The target is an MGMT family protein from Gammaproteobacteria.

Target sequence: MDKPQKIISVVKLIPKGSVASYGQVADLAGLPRRARLVGKVLREADDSSLPWHRVLRANGTIAFEAQSEQGQHQTARLNQEGIVVVSNKVDLKKYQWQPSLTEILLQLNY

Starting minibinder sequence: QSFFDEFSEEALAAVRAELESSPEGDNWLTIDMRRLLRALMENRNGPERKELARKLYRLYRQYREELQ

Predicted complex (target, then binder):
């Protein structure tokens, strides 16, 4: 499995109602410090079922401007899952995905 | 049972030794291999041990092939 597919696989594991940071996705994919690669992979992905809306900046901020079409779309999808967005930001203490590494290792294909 | 025979304590020791002596890690396979080895050692008496070992072995083979 290559790096982009590994990142996509991790993002698909984020449960409805939870969020993850770009850095968290990178780390779980075995690619620590590669948060920018996660952003690139998600922008280039052509999979409408991919829950990219659950991926945020490390402080819980949506990476798009709040008034942009993409930012409003992401906010709407998060709200539909019961995730509260205030000032383009999600409270990670409340909503951040907390999987064990062993759980991820068992769910990924190698 | 035959899987454990193929991935013996000697094989685990060899994988661990190679990972300890590996060059600085720009190879993402070694990161996953270290994580799998740690998870395997923490769960070696648990129900997940066979699957963790299978993944480690598969990844170790891929790593060895890429060194060629």
């Amino acid at each position: 499995m290559d790096k982009p597919q590994k990142i996509i696989s991790v993002v698909k594991l984020i449960p409805k109602g939870s969020v993850a940071s770009y850095g968290q996705v990178a780390d779980l994919a075995g690619l620590p410090r590669r948060a920018r690669l996660v952003g690139k992979v998600l922008r280039e992905a052509d999979d409408s079922s991919l829950p990219w809306h659950r991926v945020l900046r490390a402080n819980g901020t949506i990476a798009f401007e709040a008034q942009s079409e993409q930012g409003q779309h992401q906010t709407a999808r998060l709200n539909q899952e019961g995730i509260v967005v205030v000032s383009n930001k999600v409270d990670l203490k409340k909503y951040q995905w907390q999987p064990s590494l062993t759980e991820i290792l068992l769910q990924l294909n190698y | 049972q035959s899987f454990f025979d193929e991935f013996s304590e000697e094989a685990l020791a060899a994988v661990r030794a190679e990972l300890e002596s590996s060059p600085e890690g720009d190879n993402w396979l070694t990161i996953d291999m270290r994580r799998l080895l740690r998870a395997l050692m923490e769960n070696r008496n648990g129900p997940e041990r066979k699957e963790l070992a299978r993944k480690l072995y598969r990844l170790y083979r891929q790593y060895r092939e890429e060194l060629q």

All structures and binding outcomes here are computer predictions rather than measurements.

The binder's Ile31 to Leu variant is predicted to lose affinity for the target. In helix 2, Ile31 lies against the target's loop residues Gly30 and Pro32, whereas leucine reaches only Pro32. The binder's Lys55 also stops packing against target Leu106. Isoleucine branches closer to the backbone, which may suit this loop better. The starting design remains the running best.

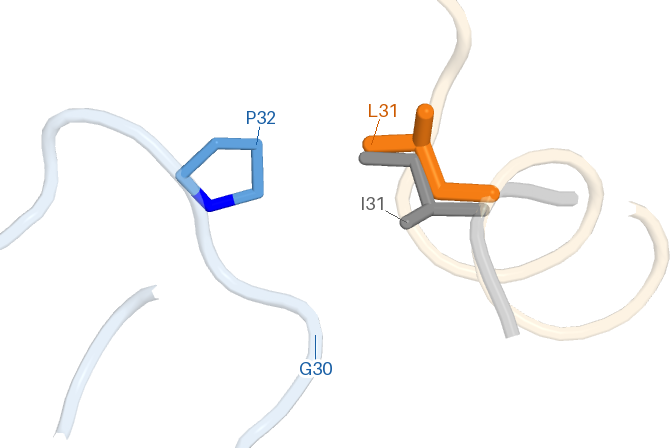
Ile31 to Leu beside target Gly30 and Pro32, with the old side chain in gray, the new one in orange and target residues in blue. Here and below, any dashes link polar atoms that lie close in one sampled model; the description keeps to bonds found in a majority of the models.

With Glu48 changed to Leu, predicted binding appears greatly diminished. Glu48, in helix 3, rests against target Leu106. Leucine might seem a natural partner for it, yet the model finds no reliable bound arrangement. The lost contact alone does not explain so large an effect.

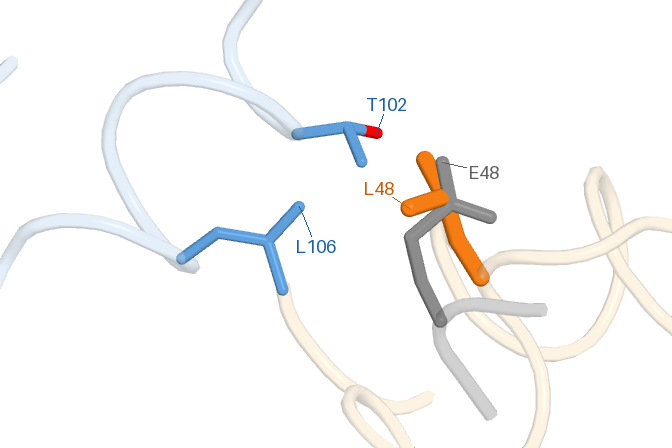
Glu48 to Leu, with target Thr102 and Leu106.

Compared with the running best, the binder carrying Lys55 to Trp shows a large predicted loss of affinity. From helix 3, Lys55 hydrogen bonds to the backbone of target Leu105, Leu106 and Leu108, and packs against Leu106 and Tyr110. Its amino group probably caps the exposed carbonyls at the end of the target helix. A rigid indole cannot readily do the same, and the complex becomes uncertain.

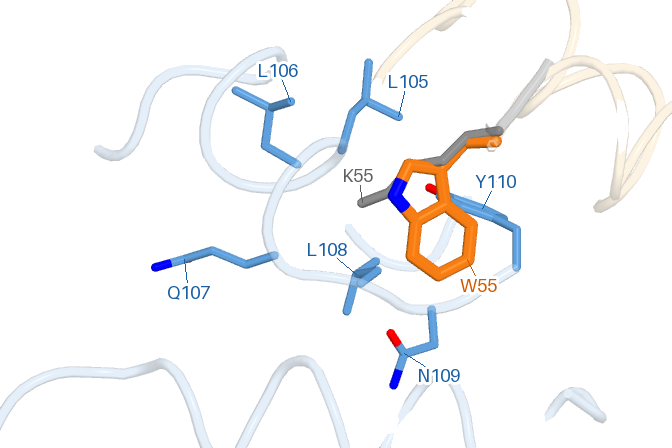
Lys55 to Trp, laid onto the earlier design's pose, with target residues Leu105 through Tyr110.

The Arg58 to Ile variant is expected to bind more weakly. The long arginine in helix 3 lies against target Tyr110, which the shorter isoleucine only grazes. The binder's Asp32 gains a hydrogen bond to that tyrosine, but this apparently does not offset the poorer packing here and between binder Lys55 and target Leu106.

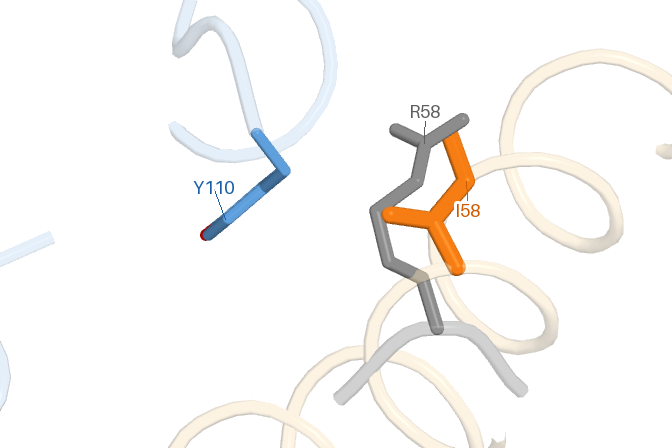
Arg58 to Ile beside target Tyr110.

When Leu36 to Val, Ala39 to Val, Lys55 to Leu and Leu59 to Ser are combined, modelled binding falls sharply. No dependable complex emerges. Leu36 had contacted target Leu105 and Tyr110, Leu59 had contacted Tyr110, and Ala39 had only brushed Thr102 and Leu105. Removing the lysine's hydrogen bonds is a likely cause, although the four mutations cannot be separated.

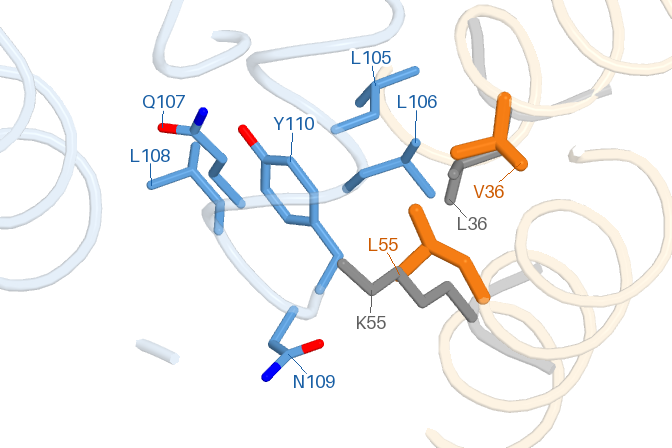
Lys55 to Leu and Leu36 to Val, with target residues Leu105 through Tyr110.

Relative to the running best, Lys55 to Ile brings a large drop in predicted affinity. Isoleucine has no side-chain donor for the target's backbone carbonyls, and the model again cannot place the binder with confidence. Since both a bulky aromatic and a compact aliphatic residue have this effect, the missing amino group probably matters more than size.

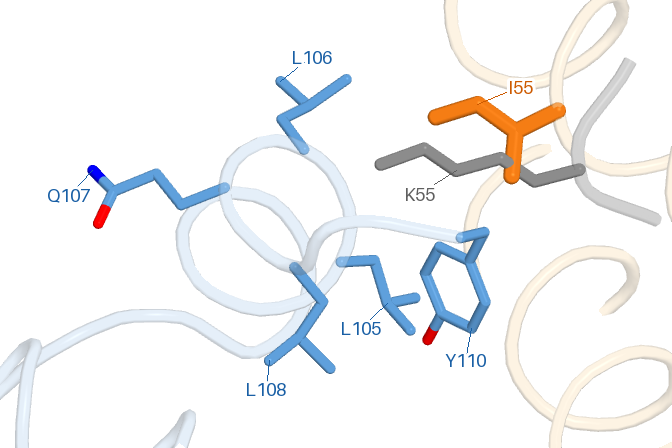
Lys55 to Ile, with target Leu105, Leu106, Leu108 and Tyr110.

The Asp32 to Met variant is predicted to gain substantial affinity. Asp32, in helix 2, forms a salt bridge with target Lys6 and touches Tyr110. Methionine gives up the salt bridge and keeps the tyrosine contact. Nearby, the binder's Trp28 gains packing against target Gly30 and Tyr110 and a hydrogen bond to the backbone of Ala29. Binder Ile31 loses its contact with target Gly30, and binder Arg58 its contact with Tyr110.

A flexible, nonpolar side chain may suit the tyrosine ring better than a carboxylate, which is costly to strip of water, and may help the tryptophan settle. This design becomes the running best, and Met32 is carried forward.

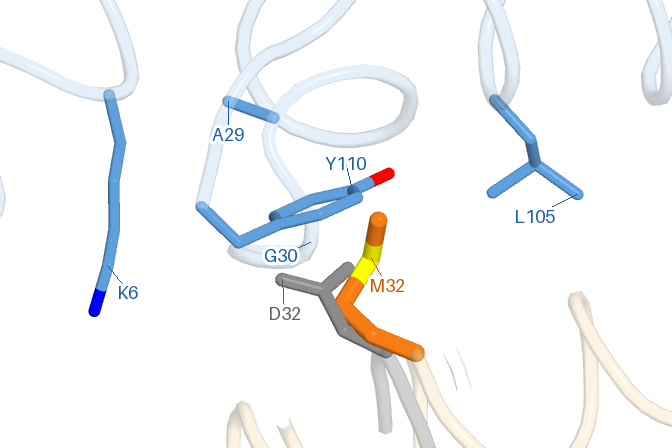
Asp32 to Met, with target Lys6, Ala29, Gly30, Leu105 and Tyr110.

In the presence of Trp28 to Thr, binding appears diminished in the model. The tryptophan in helix 2 spans target Lys6, Gly30 and Tyr110. Threonine keeps the first two contacts and trades the backbone hydrogen bond to Ala29 for one to Gly30, but no longer reaches Tyr110. Its smaller surface probably accounts for the loss.

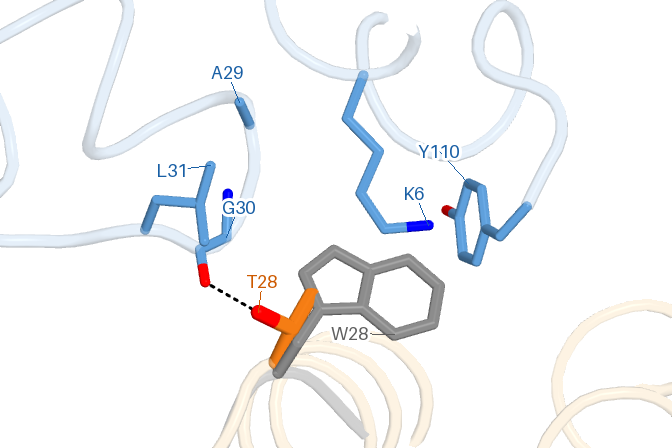
Trp28 to Thr, with target Lys6, Ala29, Gly30, Leu31 and Tyr110.

Against the running best, the binder carrying Glu20 to Asp, Leu36 to His, Ala39 to Val and Glu51 to Ile shows a predicted gain in affinity. In helix 2, His36 retains the leucine's contact with target Leu105 and adds Tyr110, while Val39 packs against Leu101, Thr102 and Leu105, a patch that alanine hardly reached. In helix 3, Ile51 meets target Leu106 as glutamate did, but with a wholly nonpolar side chain. Position 20, in helix 1, stays out of contact.

The binder's Leu52 also gains contact with target Leu105, though Asn43 loses a hydrogen bond to target Thr102 and Lys55 stops packing on Leu106. Fuller coverage of this leucine-rich helix plausibly explains the gain, but no single mutation can be credited. All four enter the new running best.

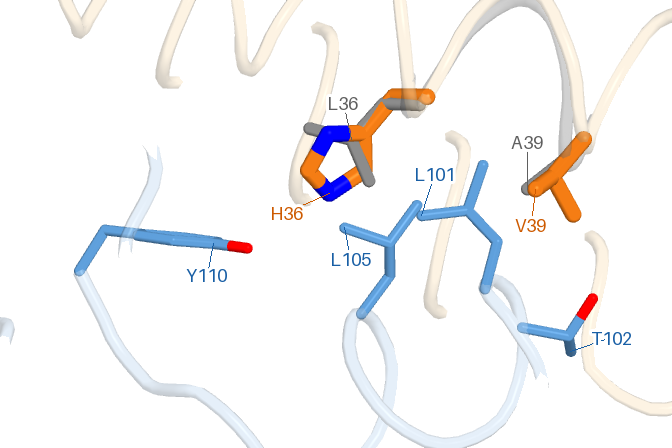
Ala39 to Val and Leu36 to His, with target Leu101, Thr102, Leu105 and Tyr110.

The variant combining Trp28 to Phe, Glu48 to Val, Leu52 to Pro and Lys55 to Phe is expected to lose much of its affinity. Its placement on the target is unresolved. The phenylalanines cannot make the side-chain hydrogen bonds of Trp28 and Lys55, and valine removes the polar group at position 48. Proline may also distort helix 3 where Leu52 met target Leu105 and Leu106. Any of these could contribute.

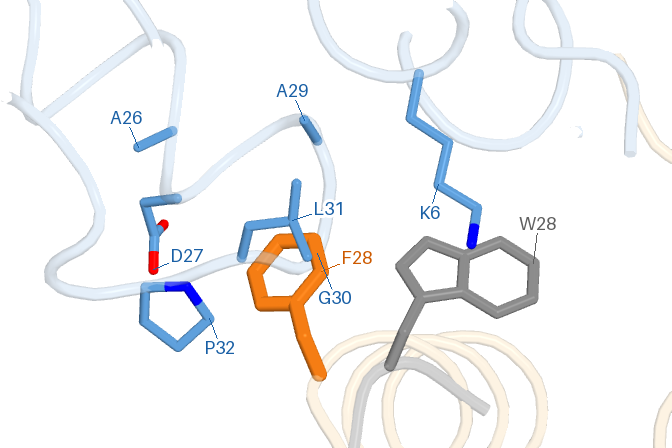
Trp28 to Phe, laid onto the earlier design's pose, with target Lys6, Ala29, Gly30 and Leu31.

With Arg35 to Phe, Asn43 to Arg, Arg58 to Glu and Leu59 to Ile, computed binding is weaker. Arg35, in helix 2, forms both a salt bridge and a backbone hydrogen bond with target Asp27, while lying against Leu101 and Leu105. Phenylalanine preserves only the leucine contacts. Binder Arg43, in a loop, and Glu58 make no lasting contact, and Val39 loses touch with target Leu105. New packing of Ile59 on target Tyr110 and Ile31 on target Gly30 seems insufficient to compensate.

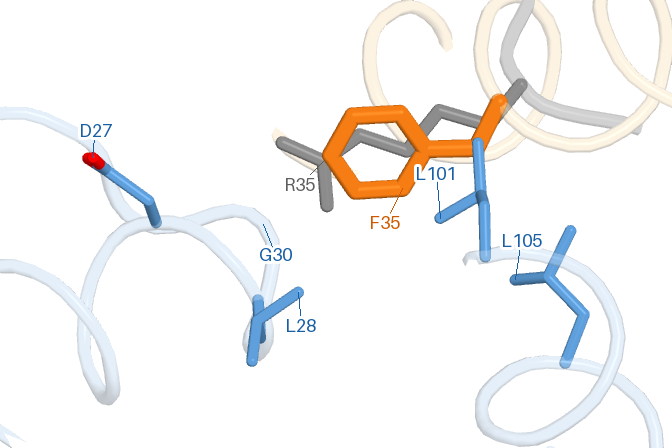
Arg35 to Phe, with target Asp27, Leu101 and Leu105.

Compared with the running best, the design with Ile51 to Leu, Leu52 to Phe, Lys55 to Arg and Leu59 to Val shows a large predicted loss of affinity. Arg55 still bonds to the backbone of target Leu105 and Leu108 but misses Leu106. Leu51 only skims target Leu106, Phe52 exchanges Leu105 for Thr102, and Val59 makes no stable contact. Gains elsewhere, including a salt bridge from binder Asp26 to target Arg33, do not rescue the design. Together, these mostly conservative mutations appear to loosen the fit of helix 3.

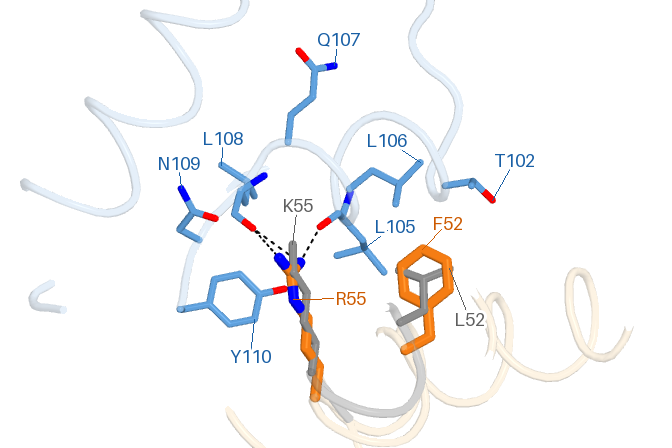
Lys55 to Arg and Leu52 to Phe, with target Thr102 and residues Leu105 through Tyr110.

The Ser21 to Ala variant is predicted to keep about the affinity of the running best. Neither side chain at this helix 1 position engages the target, so little change is unsurprising. Ser21 is retained.

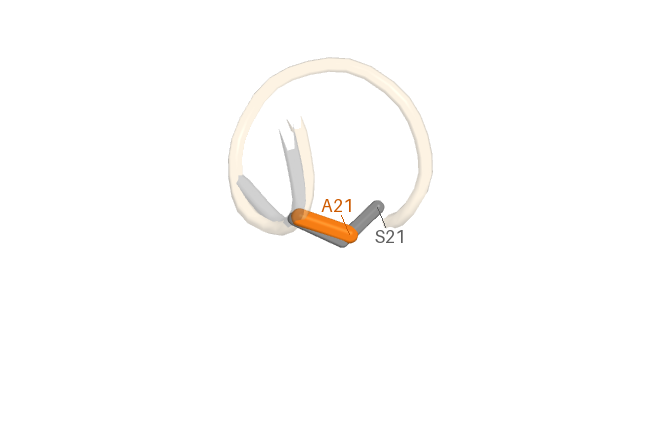
Ser21 to Ala, with no target residue near enough to be drawn.

In the presence of Glu48 to Gln, modelled binding appears essentially unaffected. Glutamate here touches target Thr102 and Leu106, and glutamine keeps only Leu106. The negative charge therefore seems dispensable. Together with the leucine result in the starting design, this suggests a preference for a long, polar side chain. The running best keeps Glu48.

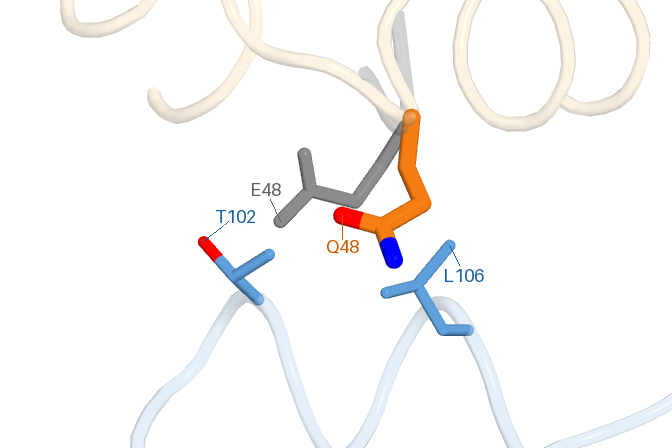
Glu48 to Gln, with target Thr102 and Leu106.

Relative to the running best, the binder carrying Trp28 to Glu shows a steep fall in predicted affinity. Glutamate forms a salt bridge with target Lys3 and still touches Leu31, but gives up the packing on Lys6, Gly30 and Tyr110 and the hydrogen bond to Ala29. An exposed ion pair appears to be a poor substitute for the broad indole ring.

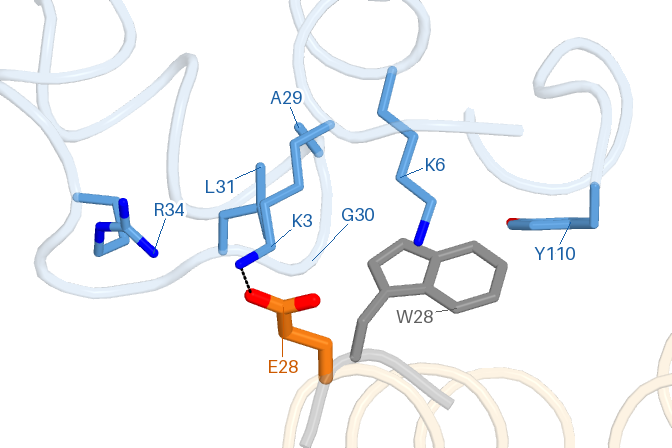
Trp28 to Glu, with target Lys3, Lys6, Ala29, Gly30, Leu31 and Tyr110.

The variant with Glu48 to Asp, Leu52 to Ser, Lys55 to Val and Leu59 to Ile is expected to bind far more weakly. The model yields no trustworthy complex. The first two mutations shorten side chains that covered target Thr102, Leu105 and Leu106, and valine removes the lysine's backbone hydrogen bonds. The result fits the other nonpolar replacements of Lys55, without isolating that cause.

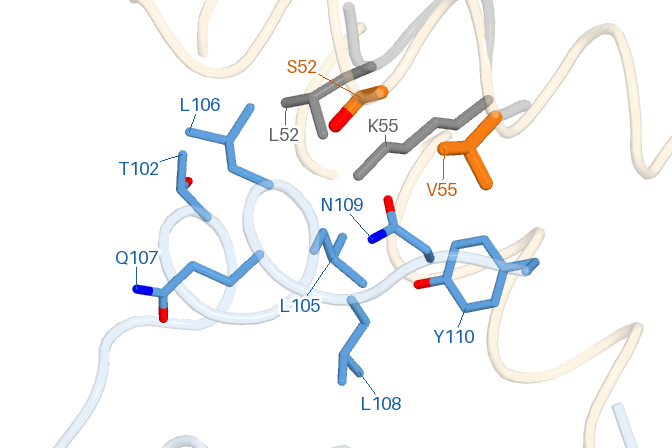
Lys55 to Val and Leu52 to Ser, laid onto the earlier design's pose, with target Thr102 and residues Leu105 through Tyr110.

When Arg35 to Glu, Arg38 to Tyr, Asn43 to Gln and Glu48 to Lys are introduced, predicted binding is greatly reduced. Glu35 still lies against target Leu101 and Leu105, but loses both bonds to Asp27 and may repel it. Tyr38 scarcely meets target Leu101, against which the helix 2 arginine had packed. Gln43 and Lys48 both lose touch with target Thr102. The charge reversal at position 35 is a plausible contributor among several.

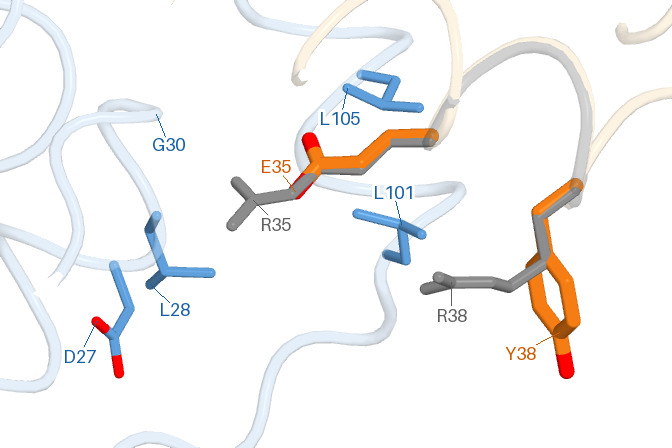
Arg35 to Glu and Arg38 to Tyr, with target Asp27, Leu101 and Leu105.

Against the running best, the binder carrying Arg35 to Asn, Arg38 to Lys, Glu48 to Lys and Leu52 to Tyr shows a large loss of computed affinity. Lys38 preserves the contact with target Leu101. Tyr52 adds packing and a backbone hydrogen bond to target Thr102, which Lys48 no longer touches. Asn35, however, is short and neutral, and makes neither bond to target Asp27. Every design that replaces Arg35 loses these bonds and is predicted to bind less well, although each also carries other mutations.

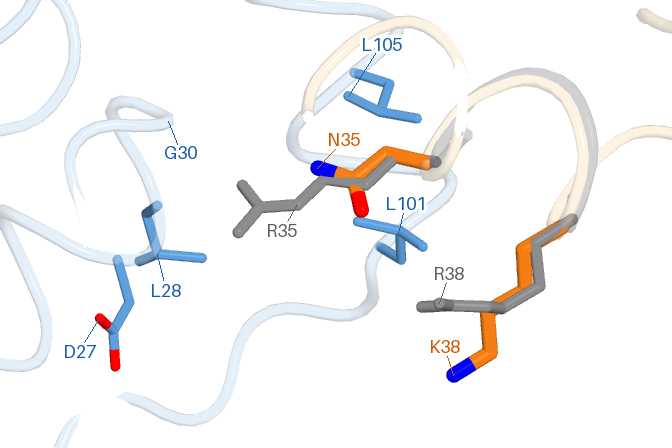
Arg35 to Asn and Arg38 to Lys, with target Asp27, Leu101 and Leu105.

The best design overall combines Asp32 to Met with Glu20 to Asp, Leu36 to His, Ala39 to Val and Glu51 to Ile. It is predicted to bind far better than the starting design, with a confidently modelled interface.

Final sequence: QSFFDEFSEEALAAVRAELDSSPEGDNWLTIMMRRHLRVLMENRNGPERKILARKLYRLYRQYREELQ

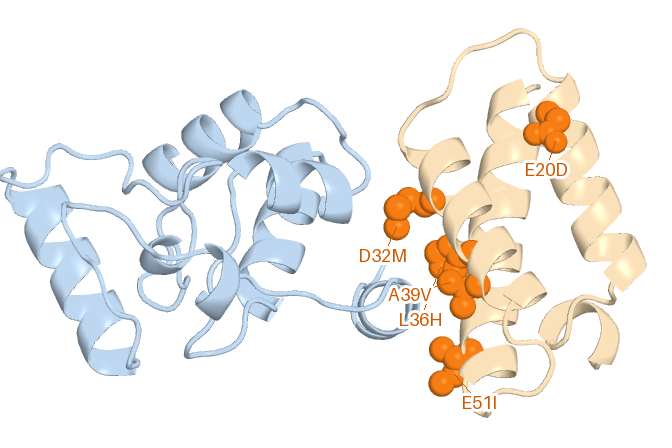
The final complex, with the target in pale blue, the binder in pale orange and side chains that differ from the start as orange spheres.

For this target, the predictions favor a largely nonpolar interface on binder helices 2 and 3, anchored by specific polar contacts. Position 55 favors lysine, which bonds to the backbone of target Leu105, Leu106 and Leu108. Position 28 favors tryptophan, which covers target Lys6, Gly30, Leu31 and Tyr110 and bonds to the backbone of Ala29. Methionine is preferred to aspartate at position 32, beside target Tyr110, and isoleucine to leucine at position 31, beside target Pro32. On less direct evidence, position 35 favors arginine opposite target Asp27.

The binder's His36, Arg38, Val39, Ile51 and Leu52 cover the target's Leu101, Thr102, Leu105, Leu106 and Tyr110, and are supported as a group rather than individually. Position 48 accepts glutamate or glutamine. The predictions argue against nonpolar residues at position 55, leucine at 48, small or acidic residues at 28, and giving up broad packing for an exposed salt bridge.